Interviewer: The target is a DZANK-type domain-containing protein from Campylobacter concisus, with this sequence: MNNNPVKCLFCAEEIEKDLDFCPICDTQLKTQCPFCKEEVKTNATKCKFCGENLHFMPKTKKEIIKEQEESERKRLQKLKEEAREEQLKKRKRRRGNSLERAKAA

The starting minibinder is: SNFLERLSRETLESFINILQILINNGADERIIRIVIRTINRTIDAIRFGGRISEELYEELAEELERRLSGDPYARFAARLIIALMKRILRQQ

Folding the sequences together gives this model.
């Protein structure tokens, strides 16, 4: 039971406290300070724990998920390209070795 | 404090958060000016007319979607300012 509702930092709708994302505007409300890793509000311009200046651009949950999916897709594509290049190197070494054997013969 | 004053205060805090993020991230001055103009028109409507009309909301929302459609800062600002105005319209 939520007895102490708060206002969303960005859309001002009444929401439960301690949410990671606003259920109304979908905007991220909390994140980790990139310097000290403590939990901070996404509207913070300075970390209250370590004092570093912060430059968050709060995203929606949908935007974060889409970015994670794109990043995973690019990582898999890179791994496929690396595997193809390694297979190509093996084929070149095998063909080169056959040529050296033929010449020695 | 009266209802109208409190509504403006809560709205102002959210507008300030949005502006602070835009400024702190170096958003283009054009985006910041459009956001400030929209905020001022919203506050003036409440101050002098006591409310935001549906017509004013539609005009401002359409303008924001049209003028702030390009980059991440513009889309962030448009989405949240429209949400705030919609909240005000619903609650008055």
């Amino acid at each position: 039971m939520n007895n102490n509702p708060v206002k969303c930092l960005f859309c001002a709708e009444e929401i439960e406290k301690d949410l990671d994302f606003c259920p109304i505007c979908d905007t991220q409300l909390k994140t980790q300070c990139p310097f000290c890793k403590e939990e901070v509000k996404t509207n913070a311009t300075k970390c209250k724990f370590c004092g570093e200046n912060l430059h968050f651009m709060p995203k929606t949950k949908k935007e974060i998920i889409k970015e994670q999916e794109e990043s995973e897709r690019k990582r898999l594509q890179k791994l496929k390209e690396e595997a193809r290049e390694e297979q190509l190197k093996k084929r070149k070494r095998r063909r080169g070795n056959s040529l050296e054997r033929a010449k020695a013969a | 404090s009266n209802f109208l004053e409190r509504l403006s205060r809560e709205t102002l805090e959210s507008f300030i958060n949005i502006l602070q993020i835009l400024i702190n991230n170096g958003a283009d001055e054009r985006i910041i000016r459009i956001v400030i103009r929209t905020i001022n028109r919203t506050i003036d409507a409440i101050r002098f007319g006591g409310r935001i009309s549906e017509e004013l909301y539609e005009e401002l929302a359409e303008e924001l979607e049209r003028r702030l459609s390009g980059d991440p800062y513009a889309r962030f600002a448009a989405r949240l300012i429209i949400a705030l105005m919609k909240r005000i319209l619903r609650q008055q």

Designer: All structures and binding effects here come from computation, with none measured in the laboratory.

Interviewer: What does L to I at position 80, in the binder's fourth helix, do?

Designer: The modelled interaction gets much weaker. L80 rests against target F10 and C25, whereas the variant has no reliable bound arrangement. Isoleucine is just as hydrophobic but branches nearer the backbone, so shape may be the problem.

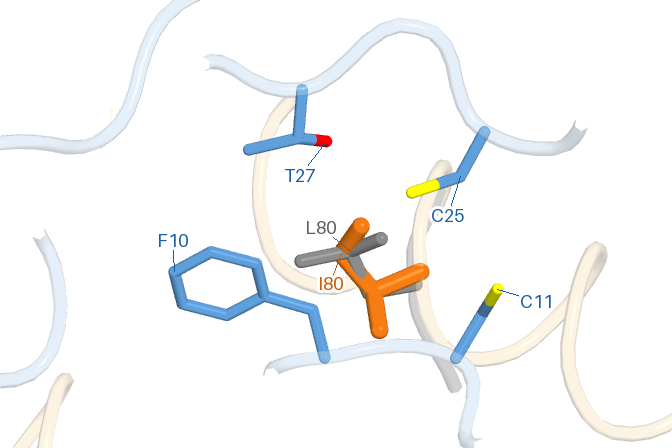
L to I at position 80 beside target F10, C11, C25 and T27, with the old side chain gray, the new one orange and target residues blue. Each close-up shows one of several predicted models, with close polar atoms joined by dashes; some don't hold up in repeat predictions, and the text doesn't count them.

Interviewer: And N to H at position 25, in the first helix?

Designer: That is a large predicted loss. Binder N25 lies against target H55 and hydrogen-bonds to the backbone of F56. With histidine, the placement of the binder becomes uncertain, perhaps because a ring cannot reproduce the small amide's bonding geometry.

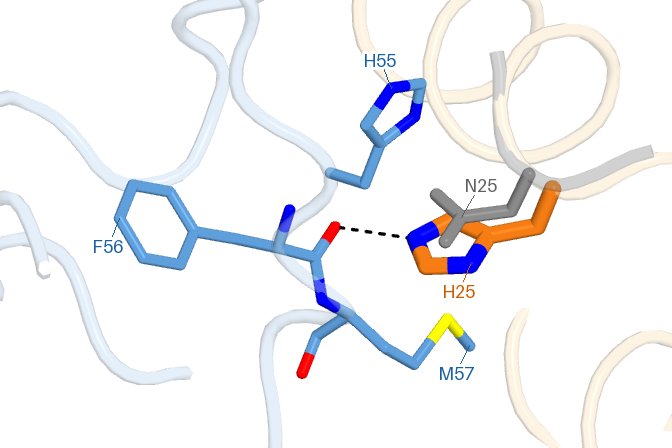
N to H at position 25, with target H55, F56 and M57.

Interviewer: What about E to L at position 10, in the same helix?

Designer: Predicted affinity decreases sharply. Binder E10 forms a salt bridge with target K7, which leucine cannot do. The variant finds no convincing fit, plausibly because that charge pairing helps position the helix.

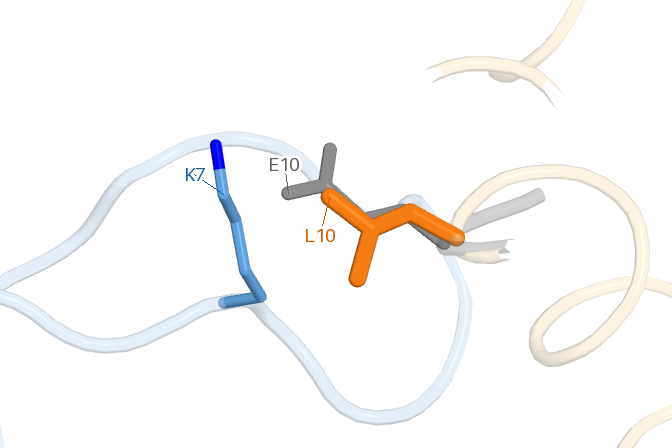
E to L at position 10 near target K7, overlaid on the earlier design's pose.

Interviewer: How does I to F at position 21 fare with L to F at position 80?

Designer: The pair underperforms badly in silico. Binder I21 sits against target F10, N43 and P58, and L80 against F10 and C25. No dependable complex emerges. The rings may crowd the area around F10, though either edit could be responsible.

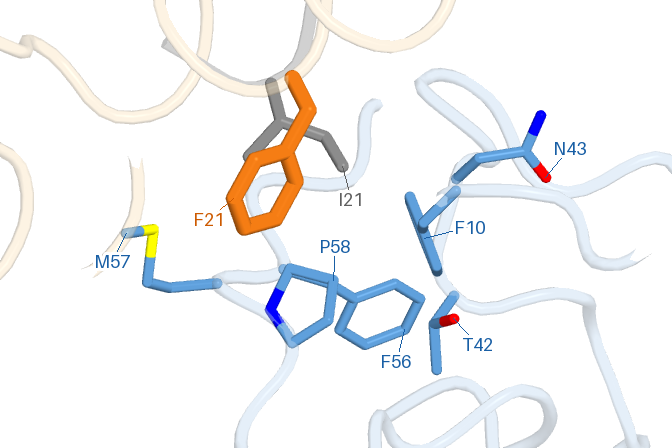
I to F at position 21, overlaid on the earlier design's pose, with target F10, N43 and P58.

Interviewer: Take Y to T at position 73 with R to L at position 90, both in the fourth helix.

Designer: This is a far poorer predicted binder. Its Y73 previously covered target M57, and R90 formed a salt bridge with target E13. Threonine has less reach and leucine has no charge, so either could explain why the binding mode is now unresolved.

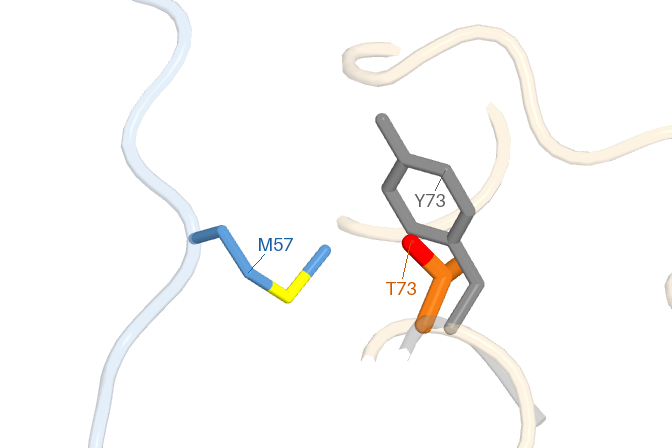
Y to T at position 73, with target M57.

Interviewer: What happens with F to V at position 76 and A to Y at position 83?

Designer: The predicted loss is large. Binder F76 leans on target M57 and P58, while A83 only grazes C11. The variant has no trustworthy docking. Valine may leave a gap, or tyrosine may be too bulky; their effects cannot be separated.

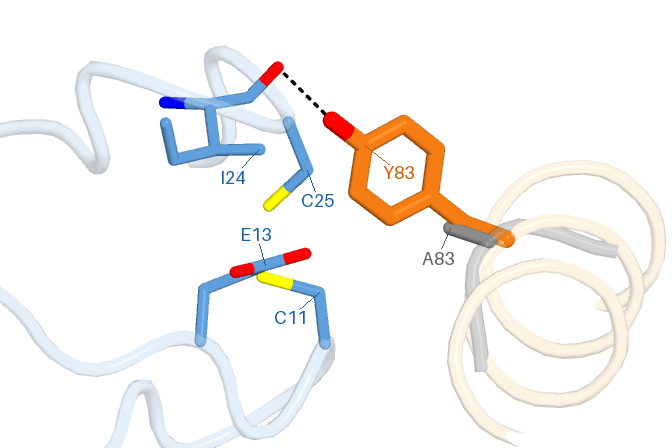
A to Y at position 83, with target C11, E13, I24 and C25.

Interviewer: And E to Q at position 10?

Designer: The modelled interaction weakens greatly. Glutamine keeps roughly the shape of binder E10 but cannot form its salt bridge with target K7, and the fit is again uncertain. Together with the leucine result, this suggests that the negative charge matters.

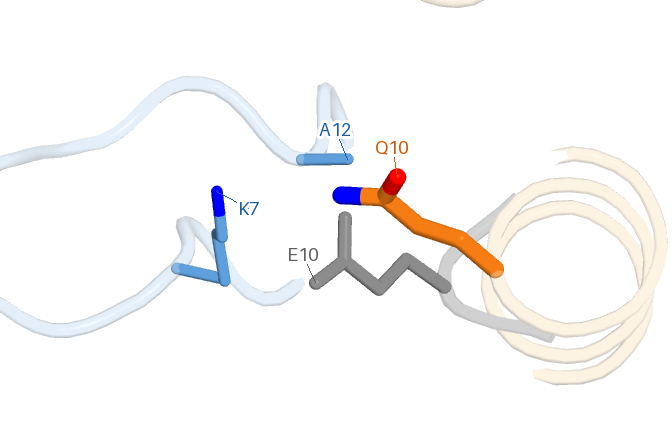
E to Q at position 10, overlaid on the earlier design's pose, with target K7 and A12.

Interviewer: What comes of S to A at position 14 with L to I at position 84?

Designer: Predicted affinity increases, and both edits enter the best design so far. The partners stay the same: binder residue 14 touches target F10, and residue 84 touches F10 and C11. Alanine favors helices and may suit an aromatic neighbor better than serine does, but neither edit can take the credit alone.

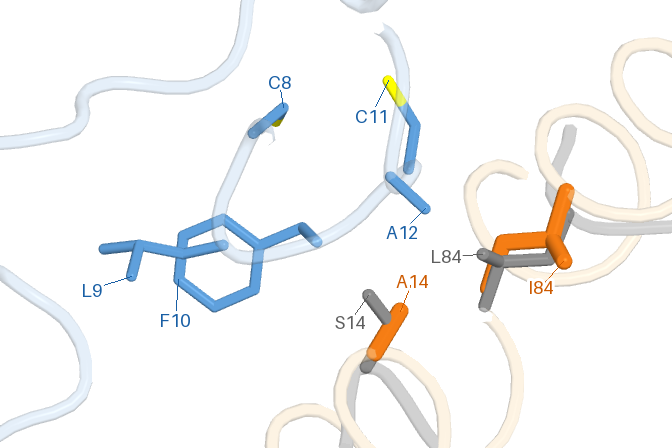
S to A at position 14 and L to I at position 84, with target L9, F10, C11 and A12.

Interviewer: On that design, what about I to M at position 18 with F to L at position 76?

Designer: The variant underperforms by a wide margin in silico. Binder I18 only brushes target F10, while F76 lies over M57 and P58. After the edits, no clear bound position remains. Both variants that shrink F76 lose, hinting that its broad ring is useful, but each carries another edit.

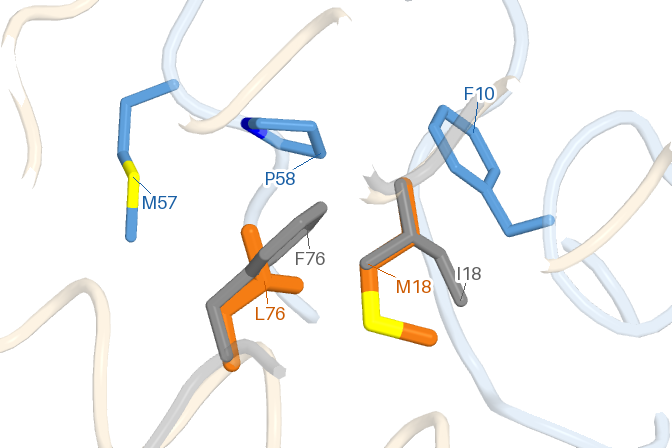
F to L at position 76 and I to M at position 18, with target F10, M57 and P58.

Interviewer: And N to F at position 25 with L to D at position 80?

Designer: Predicted affinity decreases steeply, and the complex is poorly defined. Phenylalanine cannot make binder N25's side-chain hydrogen bond to the target F56 backbone. Aspartate brings a charge where L80 met F10 and C25, a largely nonpolar patch. Either could be costly.

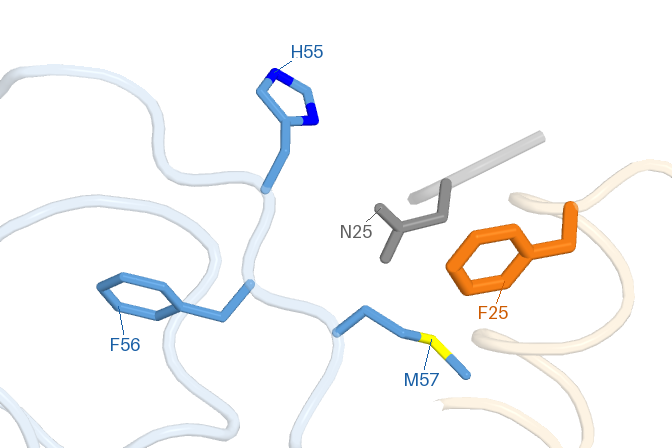
N to F at position 25, overlaid on the earlier design's pose, with target H55, F56 and M57.

Interviewer: What does N to F at position 25 do alone?

Designer: It too gives a large predicted loss, so it is damaging without the aspartate. No reliable arrangement replaces the one in which N25 bonds to target F56. As with histidine, a ring seems a poor substitute for the amide.

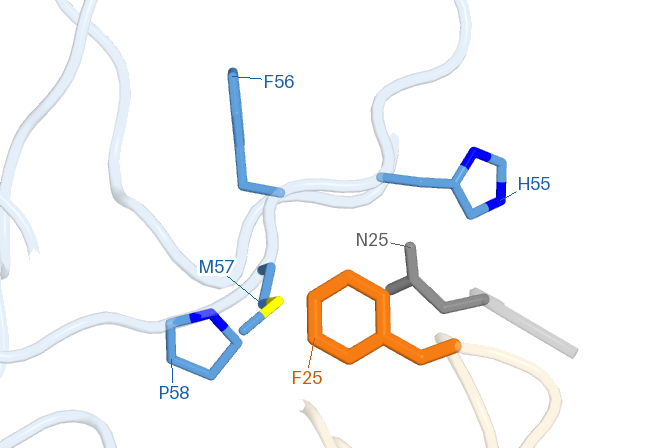
N to F at position 25, with target H55, F56, M57 and P58.

Interviewer: How about L to P at position 80?

Designer: The modelled interaction gets stronger, making this the best design so far. Proline keeps leucine's contacts with target F10 and C25. Elsewhere, binder A14 gains contact with C11, I18 with F10, and N25 with M57. Binder R79 loses its hydrogen bond to target T27, and I84 its contact with F10. Proline usually disrupts helices, but its compact ring or a local bend may let this binder settle differently.

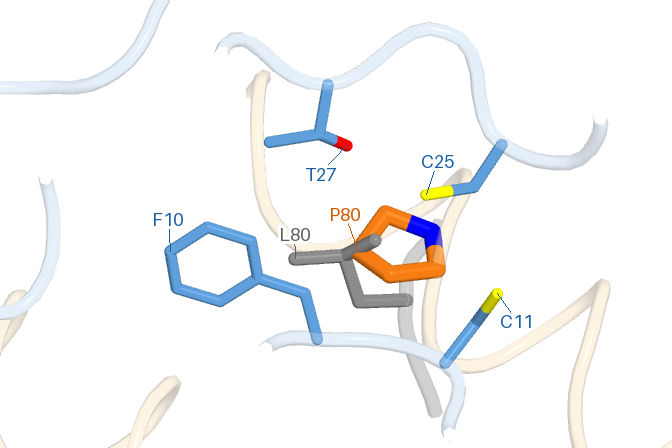
L to P at position 80, with target F10, C11, C25 and T27.

Interviewer: What does T to V at position 11, in the first helix, change?

Designer: Predicted affinity holds about level, so the edit is not kept. Either side chain just skims target A12. Binder R79 gains a salt bridge with D26, while Q20 loses contact with T45. Binder R87 shifts its backbone hydrogen bond from C11 to A12, loses its salt bridge with E13 and nears the like-charged K7. These changes may offset each other.

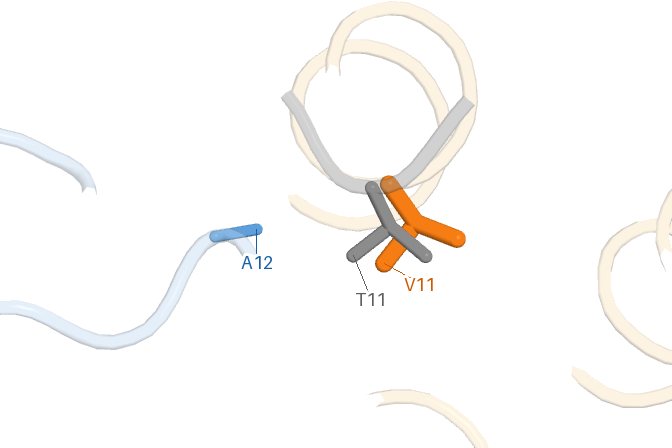
T to V at position 11, with target A12.

Interviewer: And I to V at position 21 with I to L at position 52?

Designer: That is a better predicted binder, and it becomes the best design so far. Binder V21 retains isoleucine's contacts with target F10, N43, M57 and P58, and F76 now reaches T27. Position 52, in a binder loop, has no lasting target contact before or after. The smaller valine may permit a closer fit, but the loop edit could contribute indirectly.

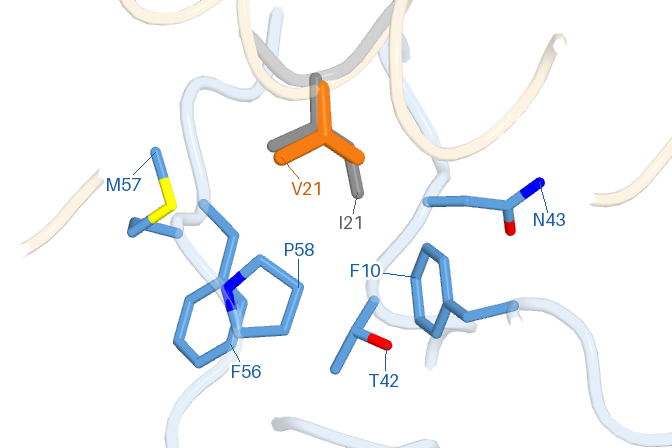
I to V at position 21, with target F10, N43, M57 and P58.

Interviewer: What about E to R at position 5 with Y to E at position 73?

Designer: The pair brings a large predicted loss and no credible docking. Binder E5 is in a loop without a consistent target partner, whereas Y73 rests on target M57. That makes position 73 the likelier cause, though this variant cannot establish it.

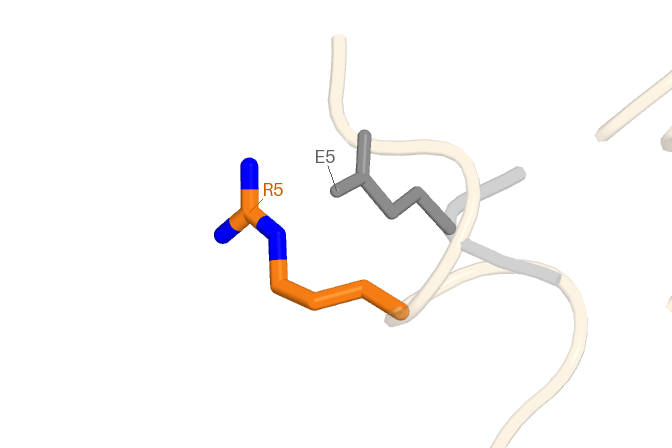
E to R at position 5, overlaid on the earlier design's pose, with no target residue close enough to draw.

Interviewer: And Q to S at position 20 with A to G at position 74?

Designer: The modelled interaction is essentially unchanged, and neither edit is kept. Neither original residue has a persistent target contact in the best design so far. Binder S20 lightly touches target T45, while G74 remains without a partner. Binder V21 and N25 lose contact with M57, apparently at little net cost.

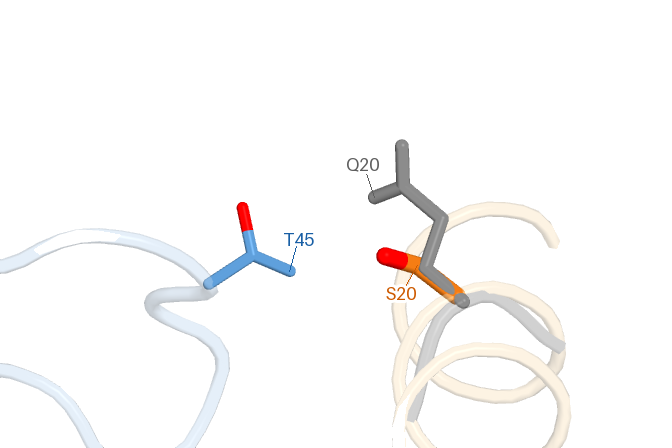
Q to S at position 20, with target T45.

Interviewer: What does Y to E at position 73 do by itself?

Designer: It makes a much poorer predicted binder, so the loss does not require the edit at position 5. Binder Y73 offers target M57 an aromatic face, a common partner for methionine. Glutamate puts a charge there instead, which may explain why no well-defined complex appears.

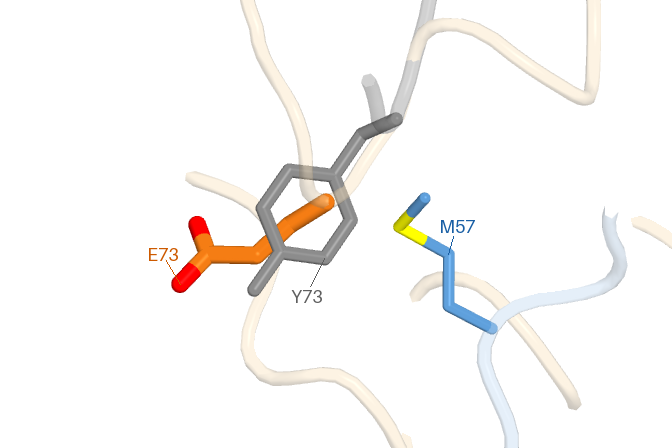
Y to E at position 73, with target M57.

Interviewer: Which design comes out best overall?

Designer: The one carrying S to A at position 14, I to V at position 21, I to L at position 52, L to P at position 80 and L to I at position 84. It far outperforms the start in silico, and its interface is predicted with confidence.

Its sequence is: SNFLERLSRETLEAFINILQVLINNGADERIIRIVIRTINRTIDAIRFGGRLSEELYEELAEELERRLSGDPYARFAARPIIAIMKRILRQQ

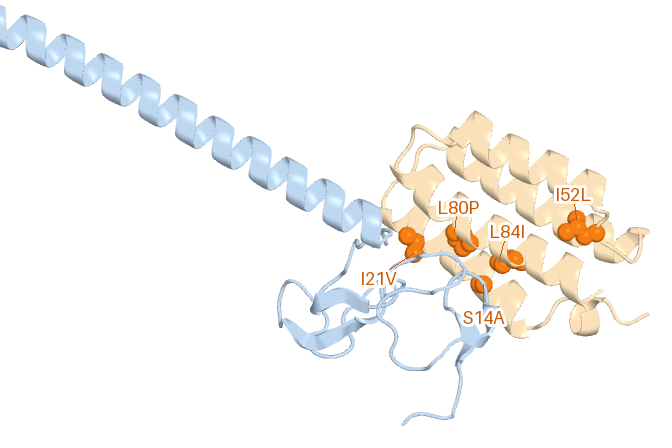
The whole final complex, with the target pale blue, the binder pale orange and side chains that differ from the start as orange spheres.

Interviewer: What does this target want from a binder?

Designer: The predictions favor compact, nonpolar side chains around target F10, C11 and C25, supplied by binder A14, I18, V21, P80, A83 and I84. Position 80 is particular about shape: proline gains over leucine, while isoleucine loses. Over target M57, the predictions favor aromatic Y73 and probably F76, which also covers P58.

Polar contacts surround this patch. Binder N17, N24 and N25 hydrogen-bond to the target backbone at L9, L54, H55 and F56. Binder R75 pairs with target E63, R79 with D26, and R87 and R90 with E13, though these pairings are not tested individually. Glutamate is favored at position 10, even though it only rests against target K7 in the final model.

The predictions argue against neutralizing E10, putting a ring at position 25 or placing glutamate at position 73. Less certainly, since those edits come in pairs, they also discourage shrinking F76 or adding bulky aromatics at positions 21, 80 and 83.